# A nanobody against the helical face of FliT

A leucine, oily and open to a binding partner, sits amid the charged side chains of a largely helical site on the flagellar protein FliT from Dechloromonas.

The target sequence, possibly one domain of the protein: MQTDSVLSEIDHLTLKMRDLARSEDWDALTLLENARRTLLVKIDAKAVRAPNNQALVQKIVSNNETIMHLAQNRKEDIGLLLGAFGGPNTEN

The starting nanobody: QVQLQESGGGLVQAGGSLRLSCVASGRISDSNLMVWFRQAPGKERKFVAAIFKSNTGYAESVKGRFTISRDNAKNTVHLQMNSLKPEDTAVYYCHSADVYSDDNYWGKGTQVTVSS

Co-folded model of the target and the binder:
């Protein structure tokens, strides 16, 4: 339950970051990205791979990819690393 | 339903200080992203400062002069504005975004006027 709560918070942060990217609010996005990094340090890689969490993980990865594309199109230098979320296929 | 009310604006001489407050009618917590924006006449609304949990961020133009803080017990966010300049003249808006929902709330704004 604690791990699911952390993943849920990462999901909501990532979704809010996507909304900020779409509105070009890059300073606020960076603040949330810093907060998300703090949570990513806490997350266990086993929890990320757990079958129960796959839908949530896929949502997070998909939204993070959207943020990365929006930032690249605007030439914004924002680090959007997901660490333990990245399988070989999602971060290549 | 959350309503935000800004206060503390006014007329001040350059170099002076003001402290803005944003009071929420409902519960706000560390999970809320609280942002101050400002909008000068005829210009687009611009980011000023934000706070989320223990993290703060500032527009480059206000770093070192403005400080954002949050008092969750009073459902209040503050913006301490020091060393004010005429270019800080704007309507200042408080914005709350709940990380766990799609809810976003805006205050009605408070006027800050800095005279030279």
């Amino acid at each position: 339950m604690q791990t699911d709560s952390v993943l849920s918070e990462i999901d909501h942060l990532t979704l809010k970051m996507r909304d900020l990217a779409r509105s070009e609010d890059w300073d606020a996005l960076t603040l949330l990205e810093n907060a998300r990094r703090t949570l990513l340090v806490k997350i266990d890689a086993k929890a990320v791979r757990a079958p129960n969490n796959q839908a949530l993980v896929q949502k997070i990865v998909s939204n993070n990819e959207t943020i990365m594309h929006l930032a690249q199109n605007r030439k914004e230098d924002i680090g959007l690393l997901l660490g333990a979320f990245g399988g070989p296929n999602t971060e290549n | 339903q959350v309503q935000l009310q800004e206060s503390g604006g006014g007329l001040v001489q350059a170099g002076g200080s003001l402290r803005l407050s944003c009071v929420a009618s409902g519960r706000i917590s560390d999970s809320n992203l609280m942002v101050w924006f400002r909008q000068a006449p005829g210009k687009e609304r611009k980011f000023v400062a934000a706070i989320f949990k223990s993290n703060t961020g500032y527009a480059e133009s206000v770093k070192g002069r403005f400080t954002i803080s949050r008092d969750n017990a009073k459902n209040t966010v503050h913006l301490q504005m020091n060393s004010l300049k005429p270019e800080d003249t704007a309507v200042y808006y408080c914005h709350s975004a709940d990380v766990y929902s799609d809810d976003n709330y805006w205050g009605k704004g408070t006027q800050v006027t800095v005279s030279s």

Numbering runs sequentially along each chain, with no antibody scheme. That leucine is target Leu31, and the binder approaches the site mainly with its three variable loops, CDR1 to CDR3. All structures and outcomes here are model predictions, untested by experiment. Each variant is made from, and compared with, the best design so far, called the working design.

## CDR2 and the patch around target Leu31

Problem: What does Phe52Thr/Asn55Arg, a pair of swaps in CDR2, do to the starting design?

Solution: The variant ranks far worse, with no reliable pose. Phe52 originally lies against target Leu13, Leu31, Leu32 and Ala35, and Asn55 against Leu31. A small threonine probably covers this hydrophobic patch poorly, but the arginine may share the blame.

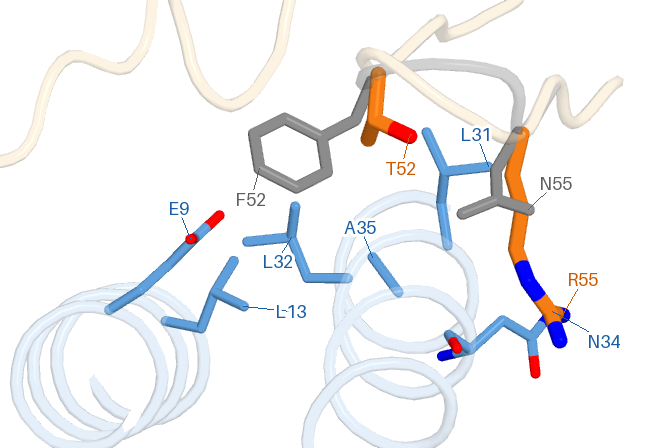
Phe52Thr/Asn55Arg laid onto the earlier pose near target Leu13, Leu31 and Leu32, with old side chains gray, new ones orange and target residues blue. Each close-up shows one of several predicted models, with close polar atoms joined by dashes; the text goes by what most predictions agree on, which may be fewer bonds.

Problem: How does Ala50Glu, also in CDR2, fare?

Solution: The modelled interface deteriorates sharply, and the binder cannot be placed with confidence. Ala50 only grazes target Leu31. Glutamate plausibly crowds that leucine and brings negative charge toward target Asp27.

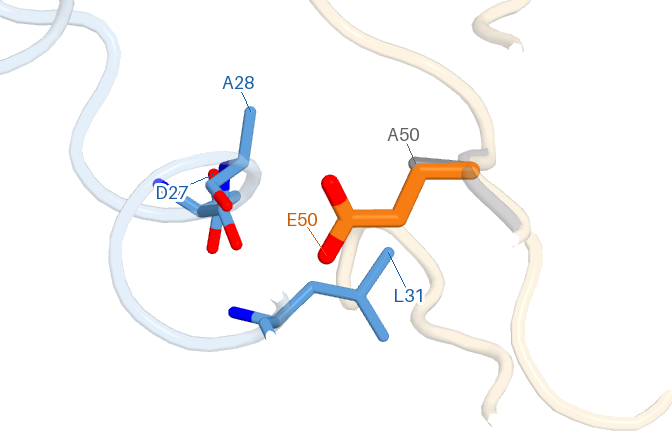
Ala50Glu laid onto the earlier pose near target Asp27, Ala28 and Leu31.

Problem: What follows from Asn55Phe?

Solution: The modelled interface improves, and this becomes the working design. Where asparagine meets only target Leu31, the ring also reaches Asn34, Ala35 and Thr38. Broader coverage of the helix seems to outweigh two packing contacts lost elsewhere, binder Phe47 with target Ala28 and binder Tyr100 with target Glu9.

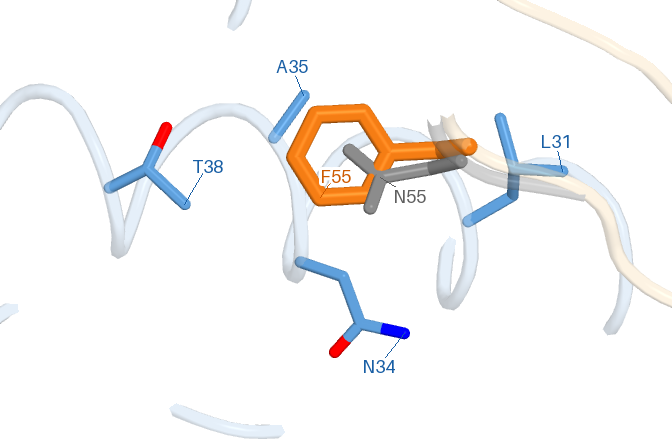
Asn55Phe beside target Leu31, Asn34, Ala35 and Thr38.

## CDR1 and the CDR2 turn

Problem: What happens with Leu33Pro in CDR1?

Solution: It ranks far worse and yields no trustworthy pose. Binder Leu33 rests on target Leu32, a natural hydrophobic pairing. Proline shortens that reach and restricts the backbone, and either could matter.

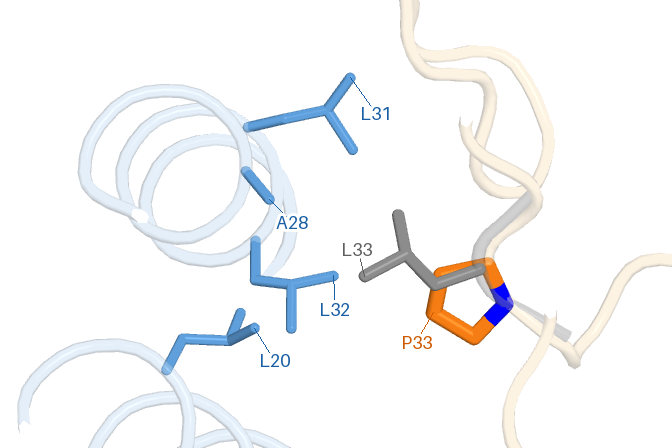
Leu33Pro laid onto the earlier pose near target Leu20, Leu31 and Leu32.

Problem: Back in CDR2, how does Phe55His compare?

Solution: The ranking holds about level, and phenylalanine stays. The smaller, more polar ring keeps target Leu31 and Ala35 but gives up Asn34 and Thr38, so those last two contacts appear dispensable.

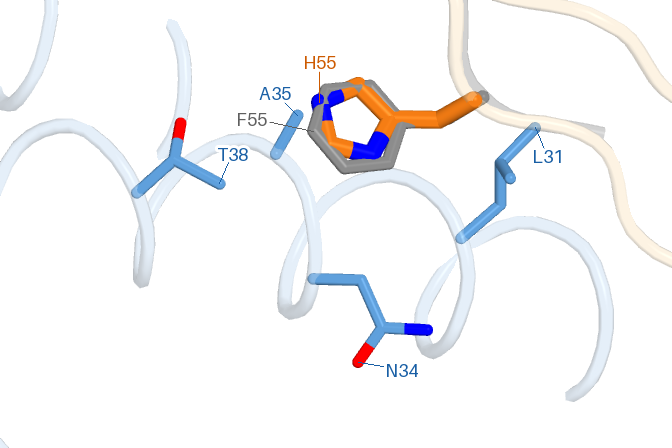
Phe55His beside target Leu31, Asn34, Ala35 and Thr38.

Problem: What does Leu33Asp do in CDR1?

Solution: The modelled interface deteriorates severely, leaving no dependable pose. A carboxylate replaces the hydrocarbon facing target Leu32, and shedding water beside a leucine is probably costly for a charged group.

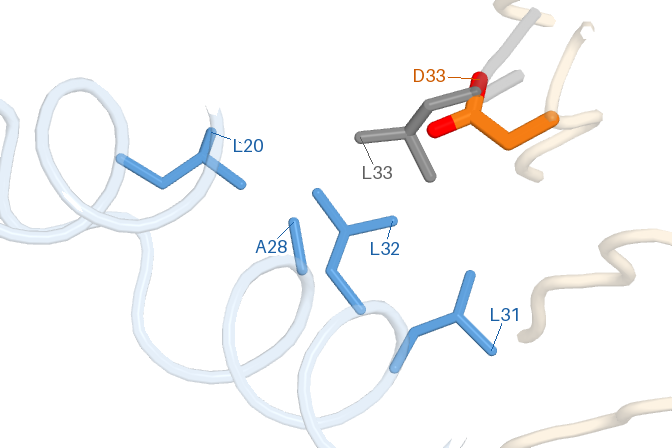
Leu33Asp near target Leu20, Leu31 and Leu32.

Problem: Where does Phe55Tyr rank?

Solution: About level with the working design, which is retained. Tyrosine still covers target Leu31, Asn34 and Ala35, and trades packing on Thr38 for a hydrogen bond to it. Such a bond competes with water, which may be why it brings no clear gain.

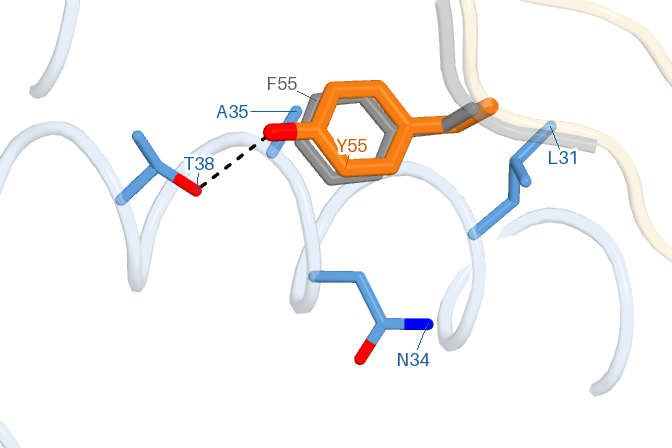
Phe55Tyr beside target Leu31, Asn34, Ala35 and Thr38.

Problem: What comes of Ser31Tyr in the binder's CDR1?

Solution: This variant ranks better, and Tyr31 joins Phe55 in the working design. Serine has no lasting contact with the target, whereas tyrosine lies against target Glu9. Glutamate has a hydrocarbon stem beneath its charge, and covering it likely extends the interface.

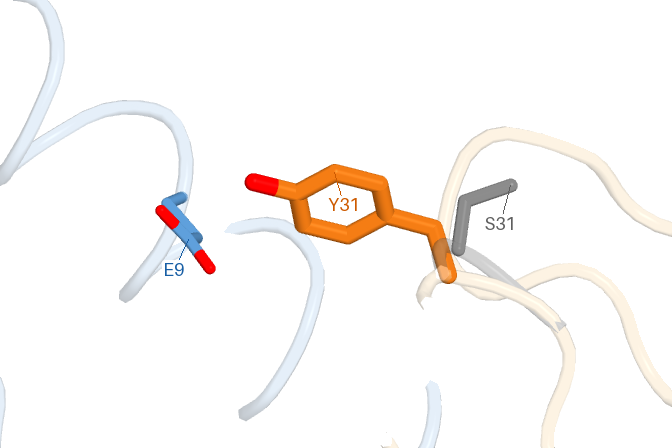
Ser31Tyr beside target Glu9.

Problem: How does Leu33Phe/Asp98Ala, spanning CDR1 and CDR3, turn out?

Solution: It ranks far worse, and its placement is uncertain. A bulkier ring may not fit where binder Leu33 meets target Leu32. Asp98 hydrogen-bonds to target Lys16 through its backbone, which alanine could also do, but removing the acid might alter the loop's shape or its attraction to the lysine. The two effects cannot be separated.

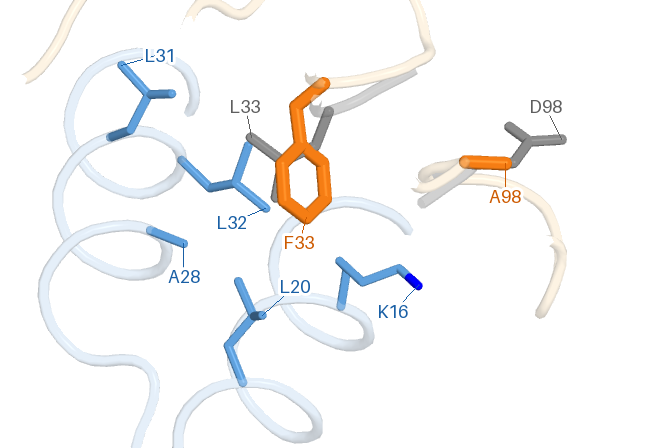
Leu33Phe/Asp98Ala near target Lys16, Leu20 and Leu32.

Problem: What is the effect of Phe55Leu in CDR2?

Solution: The modelled interface is essentially unchanged in rank, so Phe55 remains. Leucine touches target Leu31, Asn34 and Ala35, losing only Thr38. Aromaticity seems optional here: what phenylalanine, histidine, tyrosine and leucine share, and asparagine lacks, is contact spanning Leu31 and Ala35.

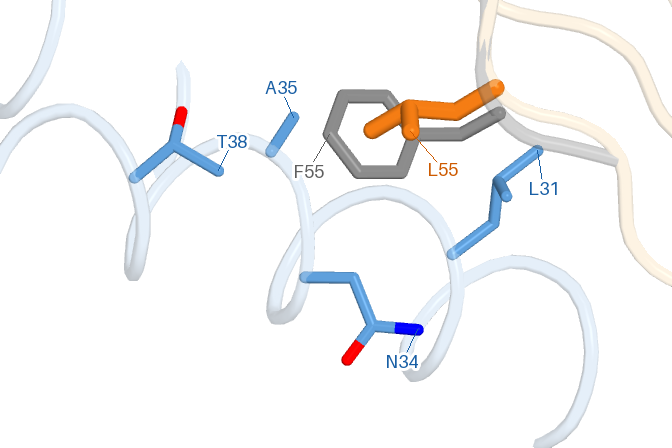
Phe55Leu beside target Leu31, Asn34, Ala35 and Thr38.

Problem: What about Tyr31Lys/Leu33Ala, both in CDR1?

Solution: The modelled interface deteriorates greatly, with no convincing pose. Lysine might in principle pair with target Glu9, but it replaces the ring resting there, while alanine withdraws bulk from target Leu32. The other results at binder position 33 make the alanine a suspect, though neither swap is isolated.

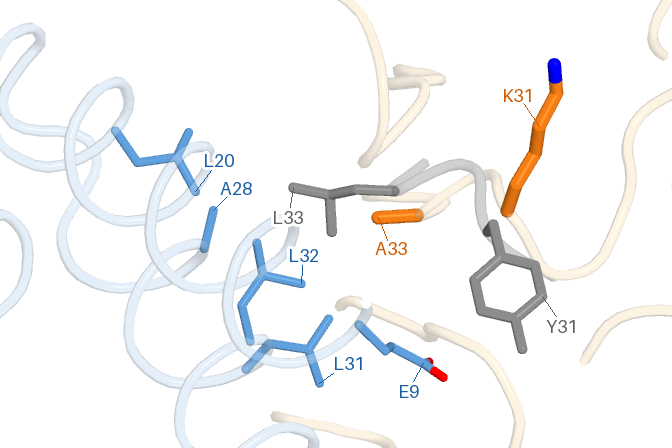
Tyr31Lys/Leu33Ala near target Glu9, Leu20 and Leu32.

## CDR2 and CDR3 across the two helices

Problem: How does Phe52Trp perform in CDR2?

Solution: It ranks far worse. Tryptophan touches target Leu13, Leu32 and Ala35, just as phenylalanine does in the working design. Binder Tyr31 loses target Glu9, while binder Val99 gains target Lys16. The larger ring may nudge its neighbours, but these contacts hardly explain so large a drop.

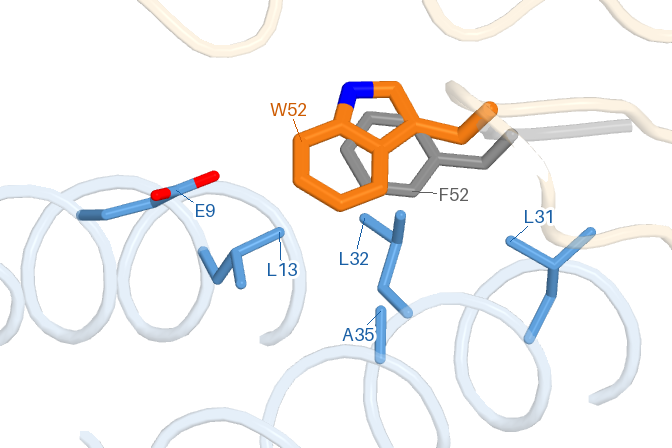
Phe52Trp among target Glu9, Leu13, Leu32 and Ala35.

Problem: What results from Phe52Tyr/Gly57Arg, both in CDR2?

Solution: The modelled interface improves, and both swaps enter the working design. Tyr52 keeps the packing on target Leu13, Leu32 and Ala35 and adds a hydrogen bond to Glu9. Where Gly57 merely brushes target Leu31, Arg57 lies along Asp27, Thr30 and Leu31, forming a salt bridge with Asp27 and a hydrogen bond to its backbone. Binder Tyr100 also regains its packing on Glu9. Both swaps supply polar partners for target acids, so either or both could account for the gain.

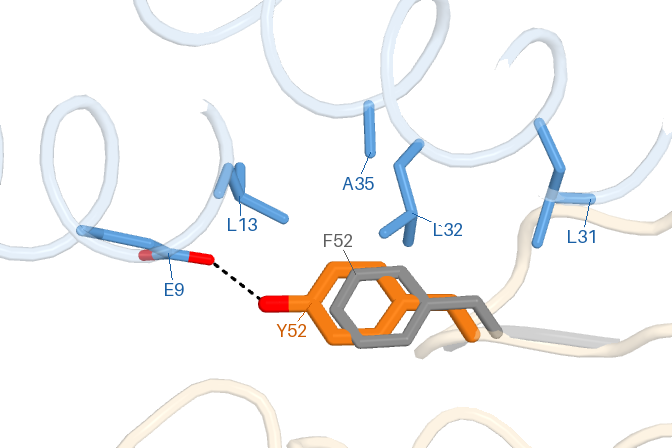
The Phe52Tyr swap among target Glu9, Leu13, Leu32 and Ala35.

Problem: What does Tyr52Asp do?

Solution: The variant ranks far worse and has no credible pose. Aspartate removes the ring from target Leu13, Leu32 and Ala35, and replaces the hydrogen-bond donor for Glu9 with a like charge. Both changes are probably unfavorable.

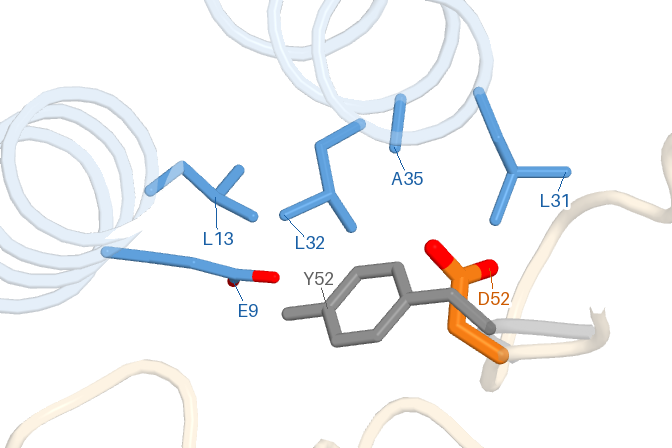
Tyr52Asp laid onto the earlier pose near target Glu9, Leu13 and Leu32.

Problem: And Tyr52Gly?

Solution: The modelled interface deteriorates steeply, and the binder adopts a different pose. Glycine only skims target Glu9, with none of tyrosine's packing or its hydrogen bond. Since no charge is introduced, the result suggests that the ring itself helps to seat the binder.

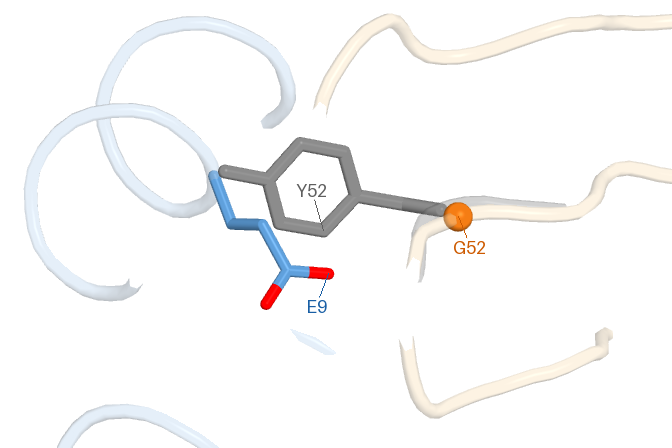
Tyr52Gly near target Glu9, with the old binder laid onto the new pose.

Problem: How does Ala50Asp/Ser101Lys, in CDR2 and CDR3, compare?

Solution: It ranks far worse, with no pose to rely on. An acid again replaces the alanine at the edge of target Leu31, echoing Ala50Glu. Ser101 hydrogen-bonds through its backbone to target Lys16, which a lysine here might repel. Either swap could be responsible.

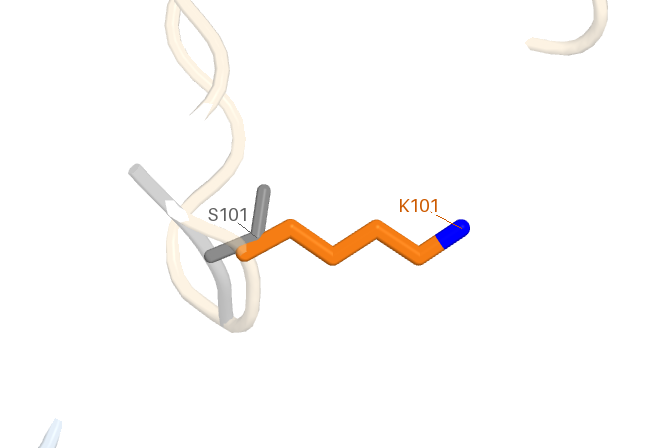
The Ser101Lys swap laid onto the earlier pose, with no target residue close enough to be drawn.

## What the target wants

The best design overall carries Ser31Tyr/Phe52Tyr/Asn55Phe/Gly57Arg. It ranks far better than the start, and its interface is predicted with confidence.

Its sequence: QVQLQESGGGLVQAGGSLRLSCVASGRISDYNLMVWFRQAPGKERKFVAAIYKSFTRYAESVKGRFTISRDNAKNTVHLQMNSLKPEDTAVYYCHSADVYSDDNYWGKGTQVTVSS

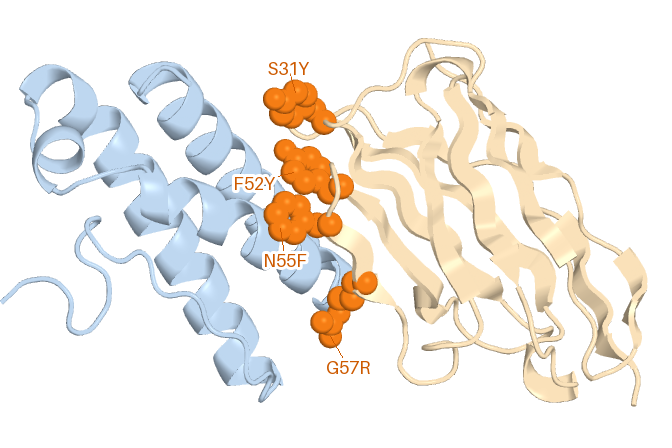
The final complex, with the target pale blue, the binder pale orange and the side chains that differ from the start as orange spheres.

The predictions favor a close-fitting hydrophobic centre. Binder position 52 wants a ring the size of phenylalanine or tyrosine against target Leu13, Leu32 and Ala35, and position 33 does best with leucine against Leu32. Position 55 is more forgiving: phenylalanine, tyrosine, histidine and leucine all serve across target Leu31 and Ala35.

Around that centre, the predictions favor partners for the target's acids. Target Glu9 takes packing from binder Tyr31 and Tyr100, a hydrogen bond from Tyr52 and a salt bridge from Lys53. Target Asp27 pairs with binder Arg57, although that swap is only seen together with Phe52Tyr. In CDR3, Val99 covers target His12 and Leu13, while the backbones of Asp98 and Ser101 engage target Lys16. Binder Asp102 remains close to the like charge of target Asp19, and no variant probes it.

The predictions argue against acids at binder positions 33, 50 and 52, against proline at 33, and against shrinking position 52 to glycine or enlarging it to tryptophan.